# Fitting an antibody around a proline-rich loop

A proline in a loop of the target, a SnoaL-like domain-containing protein, lies where the heavy and light chains of this antibody Fv meet. All structures and binding effects here are computed, and only experiments could confirm them.

Target sequence: MIDREALERLDDARLAAWDTHRIDAFVDLLADDFVLRDTTVGAPITTRAGAREYVEAWLTALPDMRIRRTSRLVDDDDGAVAAEVEFTGTHTGPMAVGSTQVPPTGRTVVGRGAYFARVKDGRFVELSIHPDLAGIMTQLDLMP

Starting design: VH: QVQLQESGPGLVKPSQTLSLTCSFSGFSLSTSFISVGWIRQPSGKGLEWLAYIARDDFELYNPSLKSRLTISKDTSKNQVSLKITSVTAADTAVYFCARARIDIPDYWGQGTLVTVSS VL: DIQMTQSTSSLSASVGDRVTITCRASQRIWNQLAWYQQKPGKAVKLLIYYADKLQSGVPSRFSGSGSGTDYTLTISSLQQEDFATYFCQQVASIPFTFGQGTKLEIK

Here is the predicted structure of the unmutated complex.
């Protein structure tokens, strides 16, 4: 059981780490036994090195990324958050798509996504991230 | 057959605007992933990418030159144009038009020499 | 900007030789690299894209390899028509920069 304000502060800190590109700050919020899933990544991420690489991949593609929450639902009984986000960036580095990487397009993206997070003992034990990849690819002129 | 051909003034005086036109055939600038643009080569030196333009008029420029470059297209004529303002002797080069598939120029023209001289 | 270095500016070889041309990037480029052939007065020709993919219509004696910052173009058995200047280019970061070239000459 975590009080609502503590849960919201942890979730705010996690998003702020992404928004300010502080990879270590994000990784430090993860529990030792965390699971991170992203629907655009083929396997769950369960190591801190893997989580660092995951953030680095996003920041490689969008080095100027900014992200904000646009809605949030909180279940403080279960230590859970569900939210929608909007992120912006300029595609100036390689972007992973499936098993390949595409060169930078130079285009600006306004991406959308959702996440589900669960906290235990003041750390994130579960993160499930759902970027709207089709929307991103359309804005980058990479859809047929 | 994809073909691109450059047309330019040959000689331009310093401080003037250099204008180049690329006429292409065998494709249209109407599909995703495809752009047309310009790469230059000063005599005895390496190649320098300048700009690309895409089907939706999205323009991508080499940041070091962006303030002097304008790329444009005329879809009805299958033409892409480049302007470089305030030219100096450093702008003397062979200018190549190229088609690019996601930033990789897969077809090039033969190039046109532009000399900047008083 | 990513600097692309071709440390050899000129290389002499004979028909039938195996030739290797190298290219080094100043930072990791994720195999976002292409190789080109240039002959005077002719259109530049794409040979290899994404470090190791052979462009359609290019003879199979050309191959590319490498990863990270170090990349290689190989011509397995040099032909008379292969005497030209060869350039690498990275497309991992804007601006898309080229190496200075390696001129392949008849020995």
């Amino acid at each position: 059981m975590i009080d609502r304000e503590a849960l919201e502060r942890l979730d705010d800190a996690r998003l702020a780490a992404w928004d300010t590109h502080r990879i270590d700050a994000f990784v430090d919020l993860l529990a030792d036994d965390f699971v991170l899933r992203d629907t655009t990544v083929g396997a769950p991420i369960t190591t801190r090195a893997g989580a660092r690489e995951y953030v680095e991949a996003w920041l490689t593609a969008l080095p100027d990324m900014r992200i904000r929450r646009t809605s949030r639902l909180v279940d403080d009984d279960d230590g859970a958050v569900a939210a929608e986000v909007e992120f912006t960036g300029t595609h100036t580095g390689p972007m992973a798509v499936g098993s390949t990487q595409v060169p930078p397009t130079g285009r600006t993206v306004v991406g959308r996504g959702a996440y589900f997070a669960r906290v235990k003992d003041g750390r994130f034990v579960e993160l499930s991230i759902h970027p709207d990849l089709a929307g991103i690819m359309t804005q980058l002129d990479l859809m047929p | 057959q994809v073909q691109l051909q450059e047309s330019g003034p040959g000689l331009v005086k310093p401080s003037q605007t250099l204008s180049l036109t690329c006429s292409f055939s065998g494709f249209s600038l109407s599909t995703s992933f495809i752009s047309v643009g310009w790469i230059r080569q000063p005599s005895g030196k390496g190649l320098e990418w300048l700009a690309y333009i895409a089907r939706d008029d999205f323009e991508l420029y080499n940041p070091s030159l962006k303030s002097r470059l304008t790329i444009s297209k005329d879809t009805s004529k299958n033409q892409v144009s480049l302007k470089i303002t305030s030219v100096t002797a450093a702008d003397t080069a062979v200018y190549f038009c190229a088609r690019a598939r996601i930033d990789i120029p897969d077809y090039w023209g033969q190039g046109t020499l532009v000399t900047v001289s008083s | 900007d990513i600097q692309m270095t071709q440390s050899t500016s000129s290389l002499s070889a004979s028909v039938g030789d195996r030739v290797t041309i190298t290219c080094r990037a100043s930072q990791r480029i994720w195999n976002q690299l292409a190789w080109y052939q240039q002959k005077p007065g002719k259109a530049v020709k794409l040979l290899i894209y994404y470090a190791d993919k052979l462009q359609s219509g290019v003879p199979s004696r050309f191959s590319g390899s490498g990863s990270g910052t170090d990349y290689t173009l190989t011509i397995s058995s040099l032909q008379q028509e292969d005497f030209a200047t060869y350039f690498c280019q990275q497309v991992a970061s804007i601006p898309f920069t080229f190496g200075q070239g390696t001129k392949l000459e008849i020995k």

Numbering is sequential along each chain, not by an antibody scheme. The proline is target Pro103, and the site also takes in Pro94 and the tail around Asp141. Each trial is compared with the reference, the best design so far.

## The target's tail and central prolines

Trial 1 combines heavy F33G with light V91L. Heavy Phe33 rests on target Leu142, and light Val91 on target Pro103. The pair ranks better and becomes the reference. Gly33 forms a backbone-to-backbone hydrogen bond with target Asp141 and Leu91 keeps the proline contact, while heavy Asp103 loosens from that proline. A closer backbone approach or fuller hydrophobic packing could explain the gain, but their effects cannot be separated.

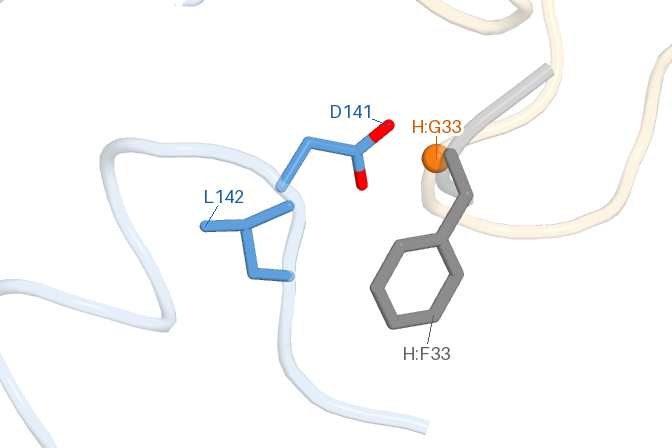
Heavy F33G beside target Asp141 and Leu142, with the old side chain gray, the new residue orange and the target blue. Only one of the repeated predictions is pictured each time, with dashes for its possible hydrogen bonds; a bond that most other predictions lack is treated as absent in the text.

Trial 2 makes light F96I, replacing a CDR-L3 ring that lies against target Pro104. Predicted binding is about the same, so Phe96 stays. Ile96 has no steady target contact, suggesting that the ring contributes little.

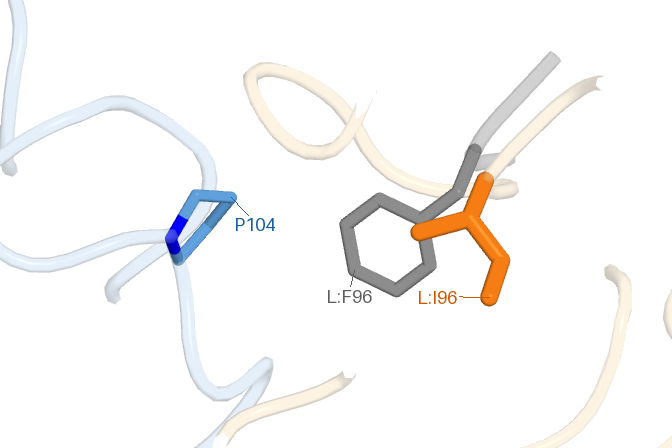
Light F96I near target Pro104.

In trial 3, heavy D103Q changes a CDR-H3 aspartate that only grazes target Pro103, Pro104 and Thr105. This is predicted to bind far better and is carried forward. Gln103 hydrogen-bonds to the backbone of both prolines and packs against Pro104 and Thr105. Proline has no backbone NH, so its carbonyl needs a donor, which glutamine supplies and a charged aspartate cannot. Avoiding a partly buried charge may also help.

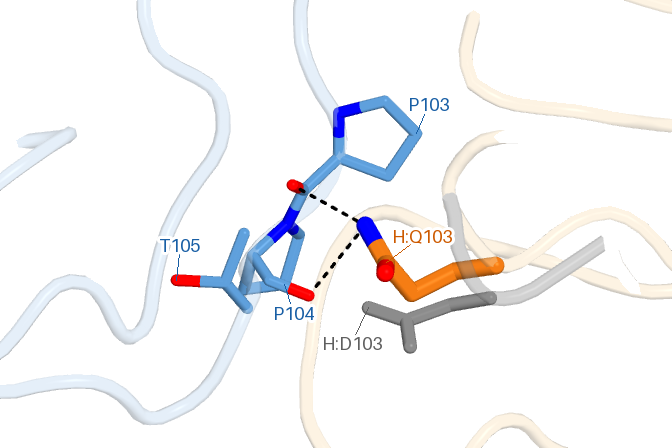
Heavy D103Q with target Pro103, Pro104 and Thr105.

Trial 4, heavy Q103Y, exchanges that backbone-bonding amide for a phenol. It ranks far worse, and glutamine stays. Tyr103 still lies against target Pro104 and Thr105, but bonds to the Thr105 backbone instead of the prolines. Heavy Ile102 gains contact with target Val102, while light Tyr50 loses target Pro103. The bulky ring probably shifts how the loop sits between the chains.

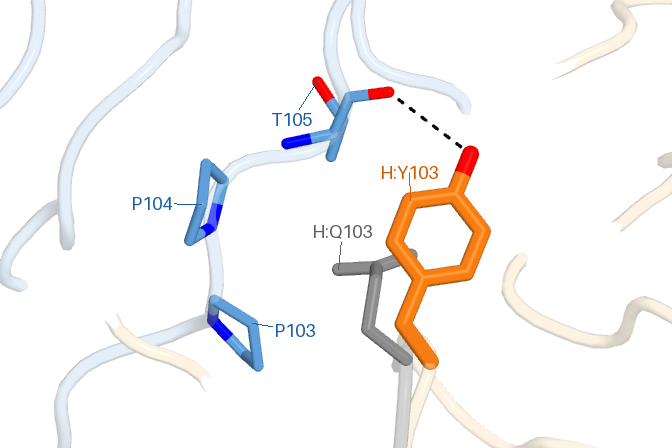
Heavy Q103Y with target Pro103, Pro104 and Thr105.

Light Q32L, in trial 5, alters a CDR-L1 glutamine lying against target Pro94 and Pro103. The mutation is expected to enhance affinity and joins the reference. Leu32 keeps both prolines and adds packing against target Gln101, although light Tyr50 and Ala92 loosen their contacts. A hydrocarbon side chain plausibly suits these nonpolar rings better than an amide does.

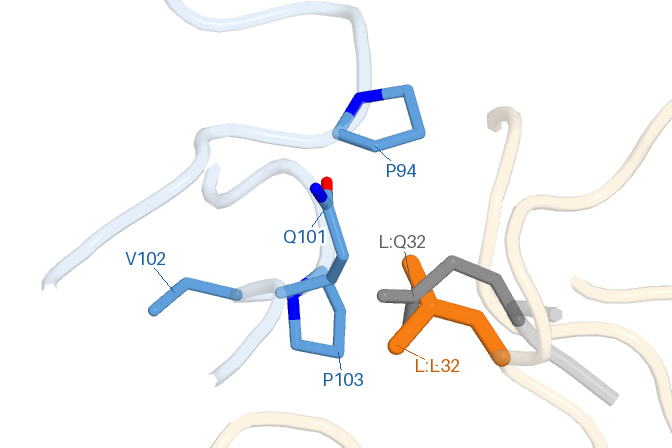
Light Q32L among target Pro94, Gln101, Val102 and Pro103.

Trial 6 introduces heavy I102L where isoleucine bridges target Pro103 and Leu142. The ranking hardly moves, and the reference stands. Leu102 only brushes those residues, and heavy Gln103 loses its packing against target Pro103. Some looseness here seems tolerable.

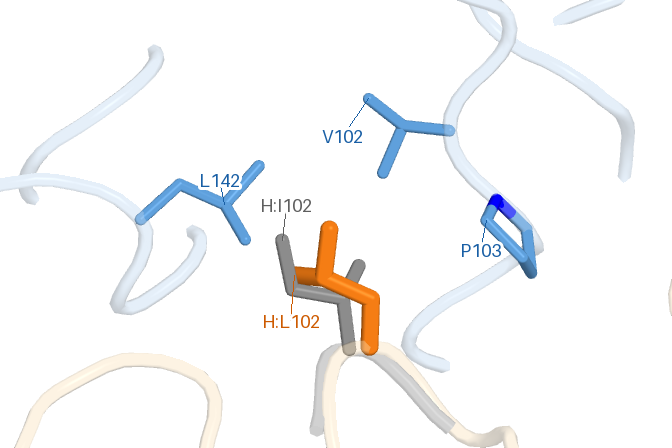
Heavy I102L near target Val102, Pro103 and Leu142.

Trial 7 makes the same swap in CDR-L3, light I94L, at a residue touching target Pro104. With predicted binding essentially unchanged, Ile94 remains. Leu94 just skims target Pro104 and Gly106, so close packing here may matter little.

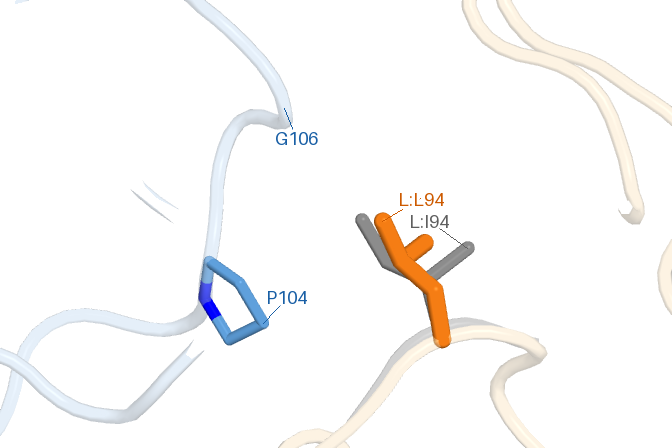
Light I94L near target Pro104 and Gly106.

## The flanks of the site

Trial 8 pairs heavy F58G with heavy L60S in CDR-H2. Phe58 covers target Gly106 and Arg107, while Leu60 grazes target Thr105 and Gly106. The variant ranks worse and is set aside. Gly58 scarcely reaches Arg107, Ser60 only brushes Thr105, and heavy Gln103 loses its bond to the target Pro104 backbone. Glycine leaves a strand open to a flat ring, so losing that cover is a likely cause, though neither mutation is tested alone.

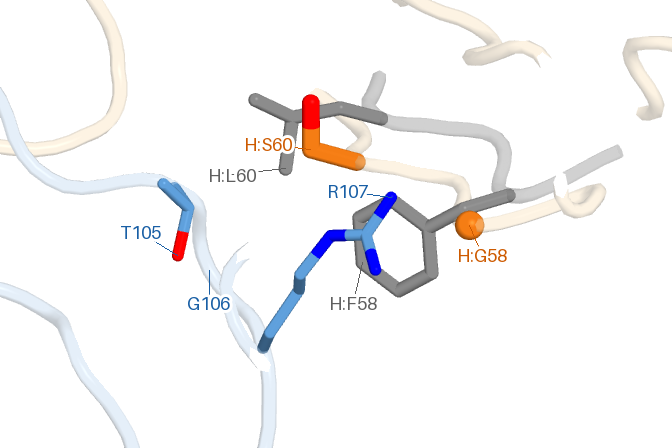
Heavy F58G and L60S beside target Thr105, Gly106 and Arg107.

In trial 9, light W30V shrinks a tryptophan spanning target Thr60, Pro94 and Gln101. It ranks about level and is not kept. Val30 retains Pro94 and Gln101, and heavy Gln103 picks up target Thr105. The reach to the helix at Thr60 appears dispensable.

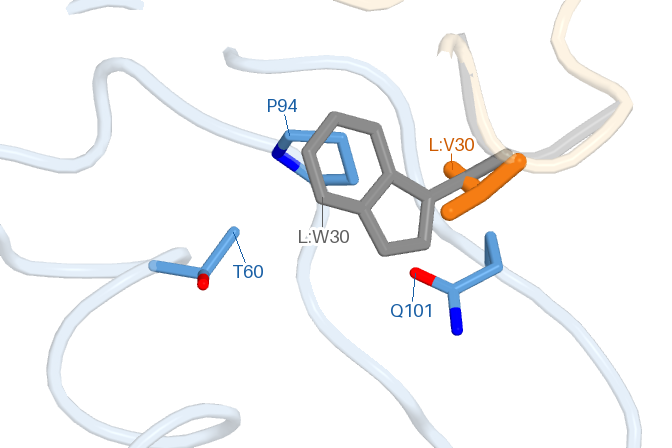
Light W30V with target Thr60, Pro94 and Gln101.

Trial 10, heavy G33N, adds a side chain where glycine bonds to the target Asp141 backbone. No real change in affinity is expected, and Gly33 stays. Asn33 preserves that bond and touches target Leu142. Heavy Gln103 gains loop contacts, while heavy Arg55 loses packing against Asp141. The backbone bond may matter more than glycine itself.

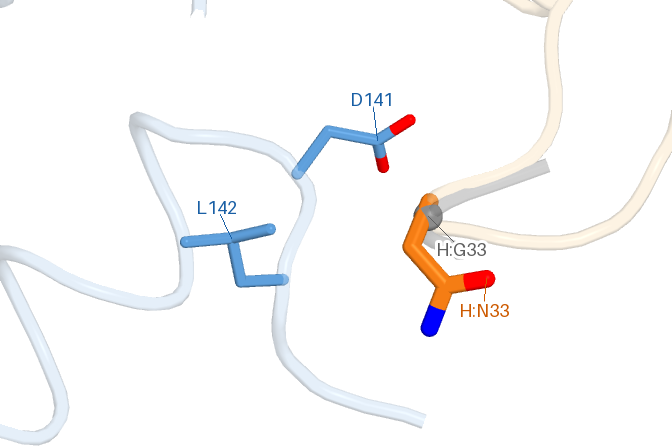
Heavy G33N beside target Asp141 and Leu142.

Heavy F58Y and light Y50E come together in trial 11. Phe58 lies over target Gly106 and Arg107, and Tyr50 lightly touches target Gln101 and Pro103. The pair is predicted to bind about as well as the reference, which stands. Tyr58 keeps the packing and adds hydrogen bonds to the target backbone from Thr105 to Arg107, while Glu50 grazes target Thr100. The new bonds may merely repay the cost of displacing water, or the mutations may offset each other.

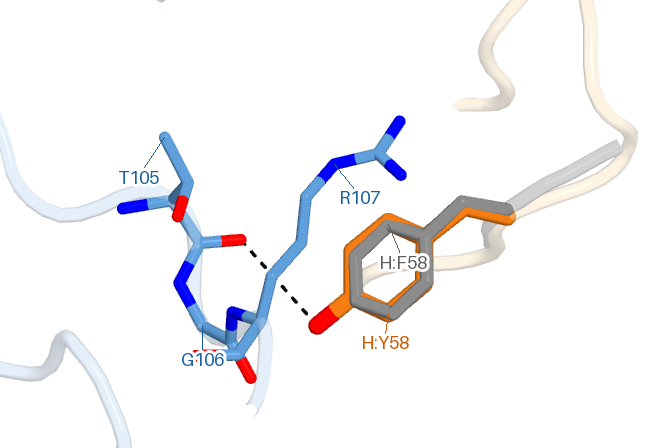
Heavy F58Y with target Thr105, Gly106 and Arg107.

Trial 12 combines heavy S32W with light I94L. Heavy Ser32 touches target Asp141 and Leu142 and bonds to the Met143 backbone, while light Ile94 meets target Pro104. The ranking is similar, and neither mutation is kept. Trp32 spreads along the target's tail from Asp141 to Pro144 without serine's hydrogen bond, and Leu94 only skims target Gly106. Added surface may balance the lost interactions.

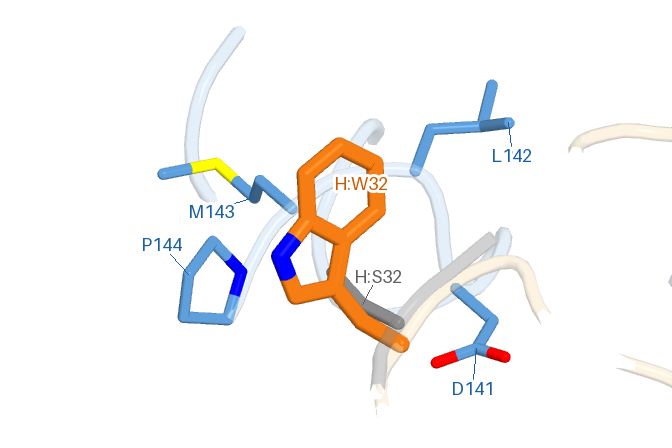
Heavy S32W along target Asp141, Leu142, Met143 and Pro144.

## The CDR3 loops around target Pro104

Trial 13 places a ring at the isoleucine touching target Pro104, through light I94Y. Expected affinity stays much the same, leaving the reference in place. Tyr94 reaches target Thr92 and Gly106 as well as Pro104. The contacts do not explain why this wider coverage brings no gain.

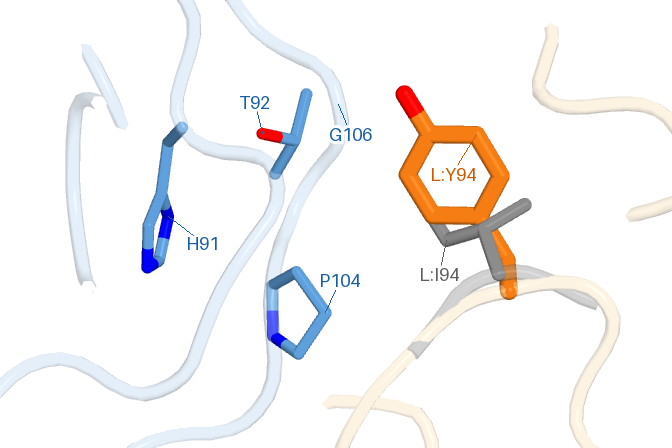
Light I94Y among target His91, Thr92, Pro104 and Gly106.

Trial 14 joins heavy Q103F to light A92M. Gln103 rests on target Pro103 and bonds to the Pro104 backbone, while Ala92 grazes target Thr92, Gly93, Pro94 and Pro104. This variant is predicted to bind far worse and is dropped. Phe103 contacts target Pro104 and Thr105 with no hydrogen bond, and Met92 settles against Pro94. The resemblance to heavy Q103Y points toward the aromatic ring, although methionine may share the blame.

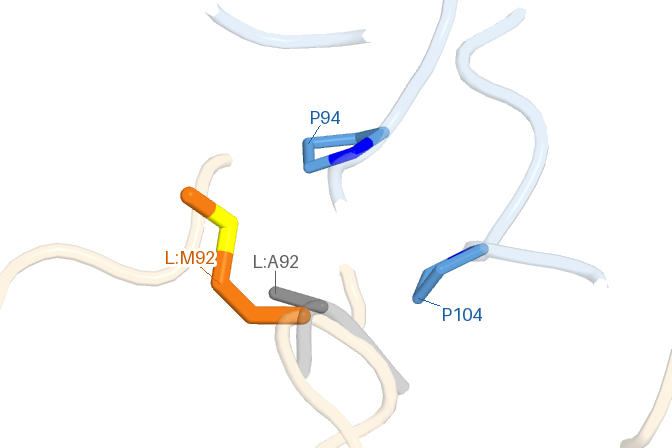
Light A92M near target Pro94 and Pro104.

## The whole interface

The best design is the reference set in trial 5, carrying heavy F33G and D103Q with light Q32L and V91L. It ranks far better than the start, and its interface is modelled with confidence.

Final design: VH: QVQLQESGPGLVKPSQTLSLTCSFSGFSLSTSGISVGWIRQPSGKGLEWLAYIARDDFELYNPSLKSRLTISKDTSKNQVSLKITSVTAADTAVYFCARARIQIPDYWGQGTLVTVSS VL: DIQMTQSTSSLSASVGDRVTITCRASQRIWNLLAWYQQKPGKAVKLLIYYADKLQSGVPSRFSGSGSGTDYTLTISSLQQEDFATYFCQQLASIPFTFGQGTKLEIK

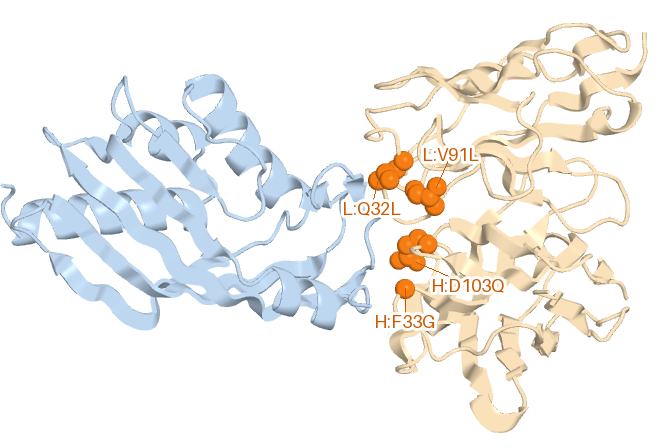
The final complex, target pale blue and binder pale orange, with side chains that differ from the start as orange spheres.

Above all, the predictions favor glutamine at heavy 103, a slender, neutral donor for the backbone of the target's proline pair. They also favor nonpolar packing on the proline rings, with leucine at light 32 and possibly light 91. Heavy 33 does comparably with glycine or asparagine, both of which pair with the target Asp141 backbone.

On the flanks, the models support keeping an aromatic ring at heavy 58 over target Gly106 and Arg107. Heavy Arg55 and Asp56 form salt bridges with target Asp141 and Arg107 respectively, though no trial tests them. Light 30, 94 and 96 and heavy 102 tolerate the replacements tried, without predicted benefit. The choices to avoid are aspartate or an aromatic ring at heavy 103, and trimming heavy 58 and 60 together.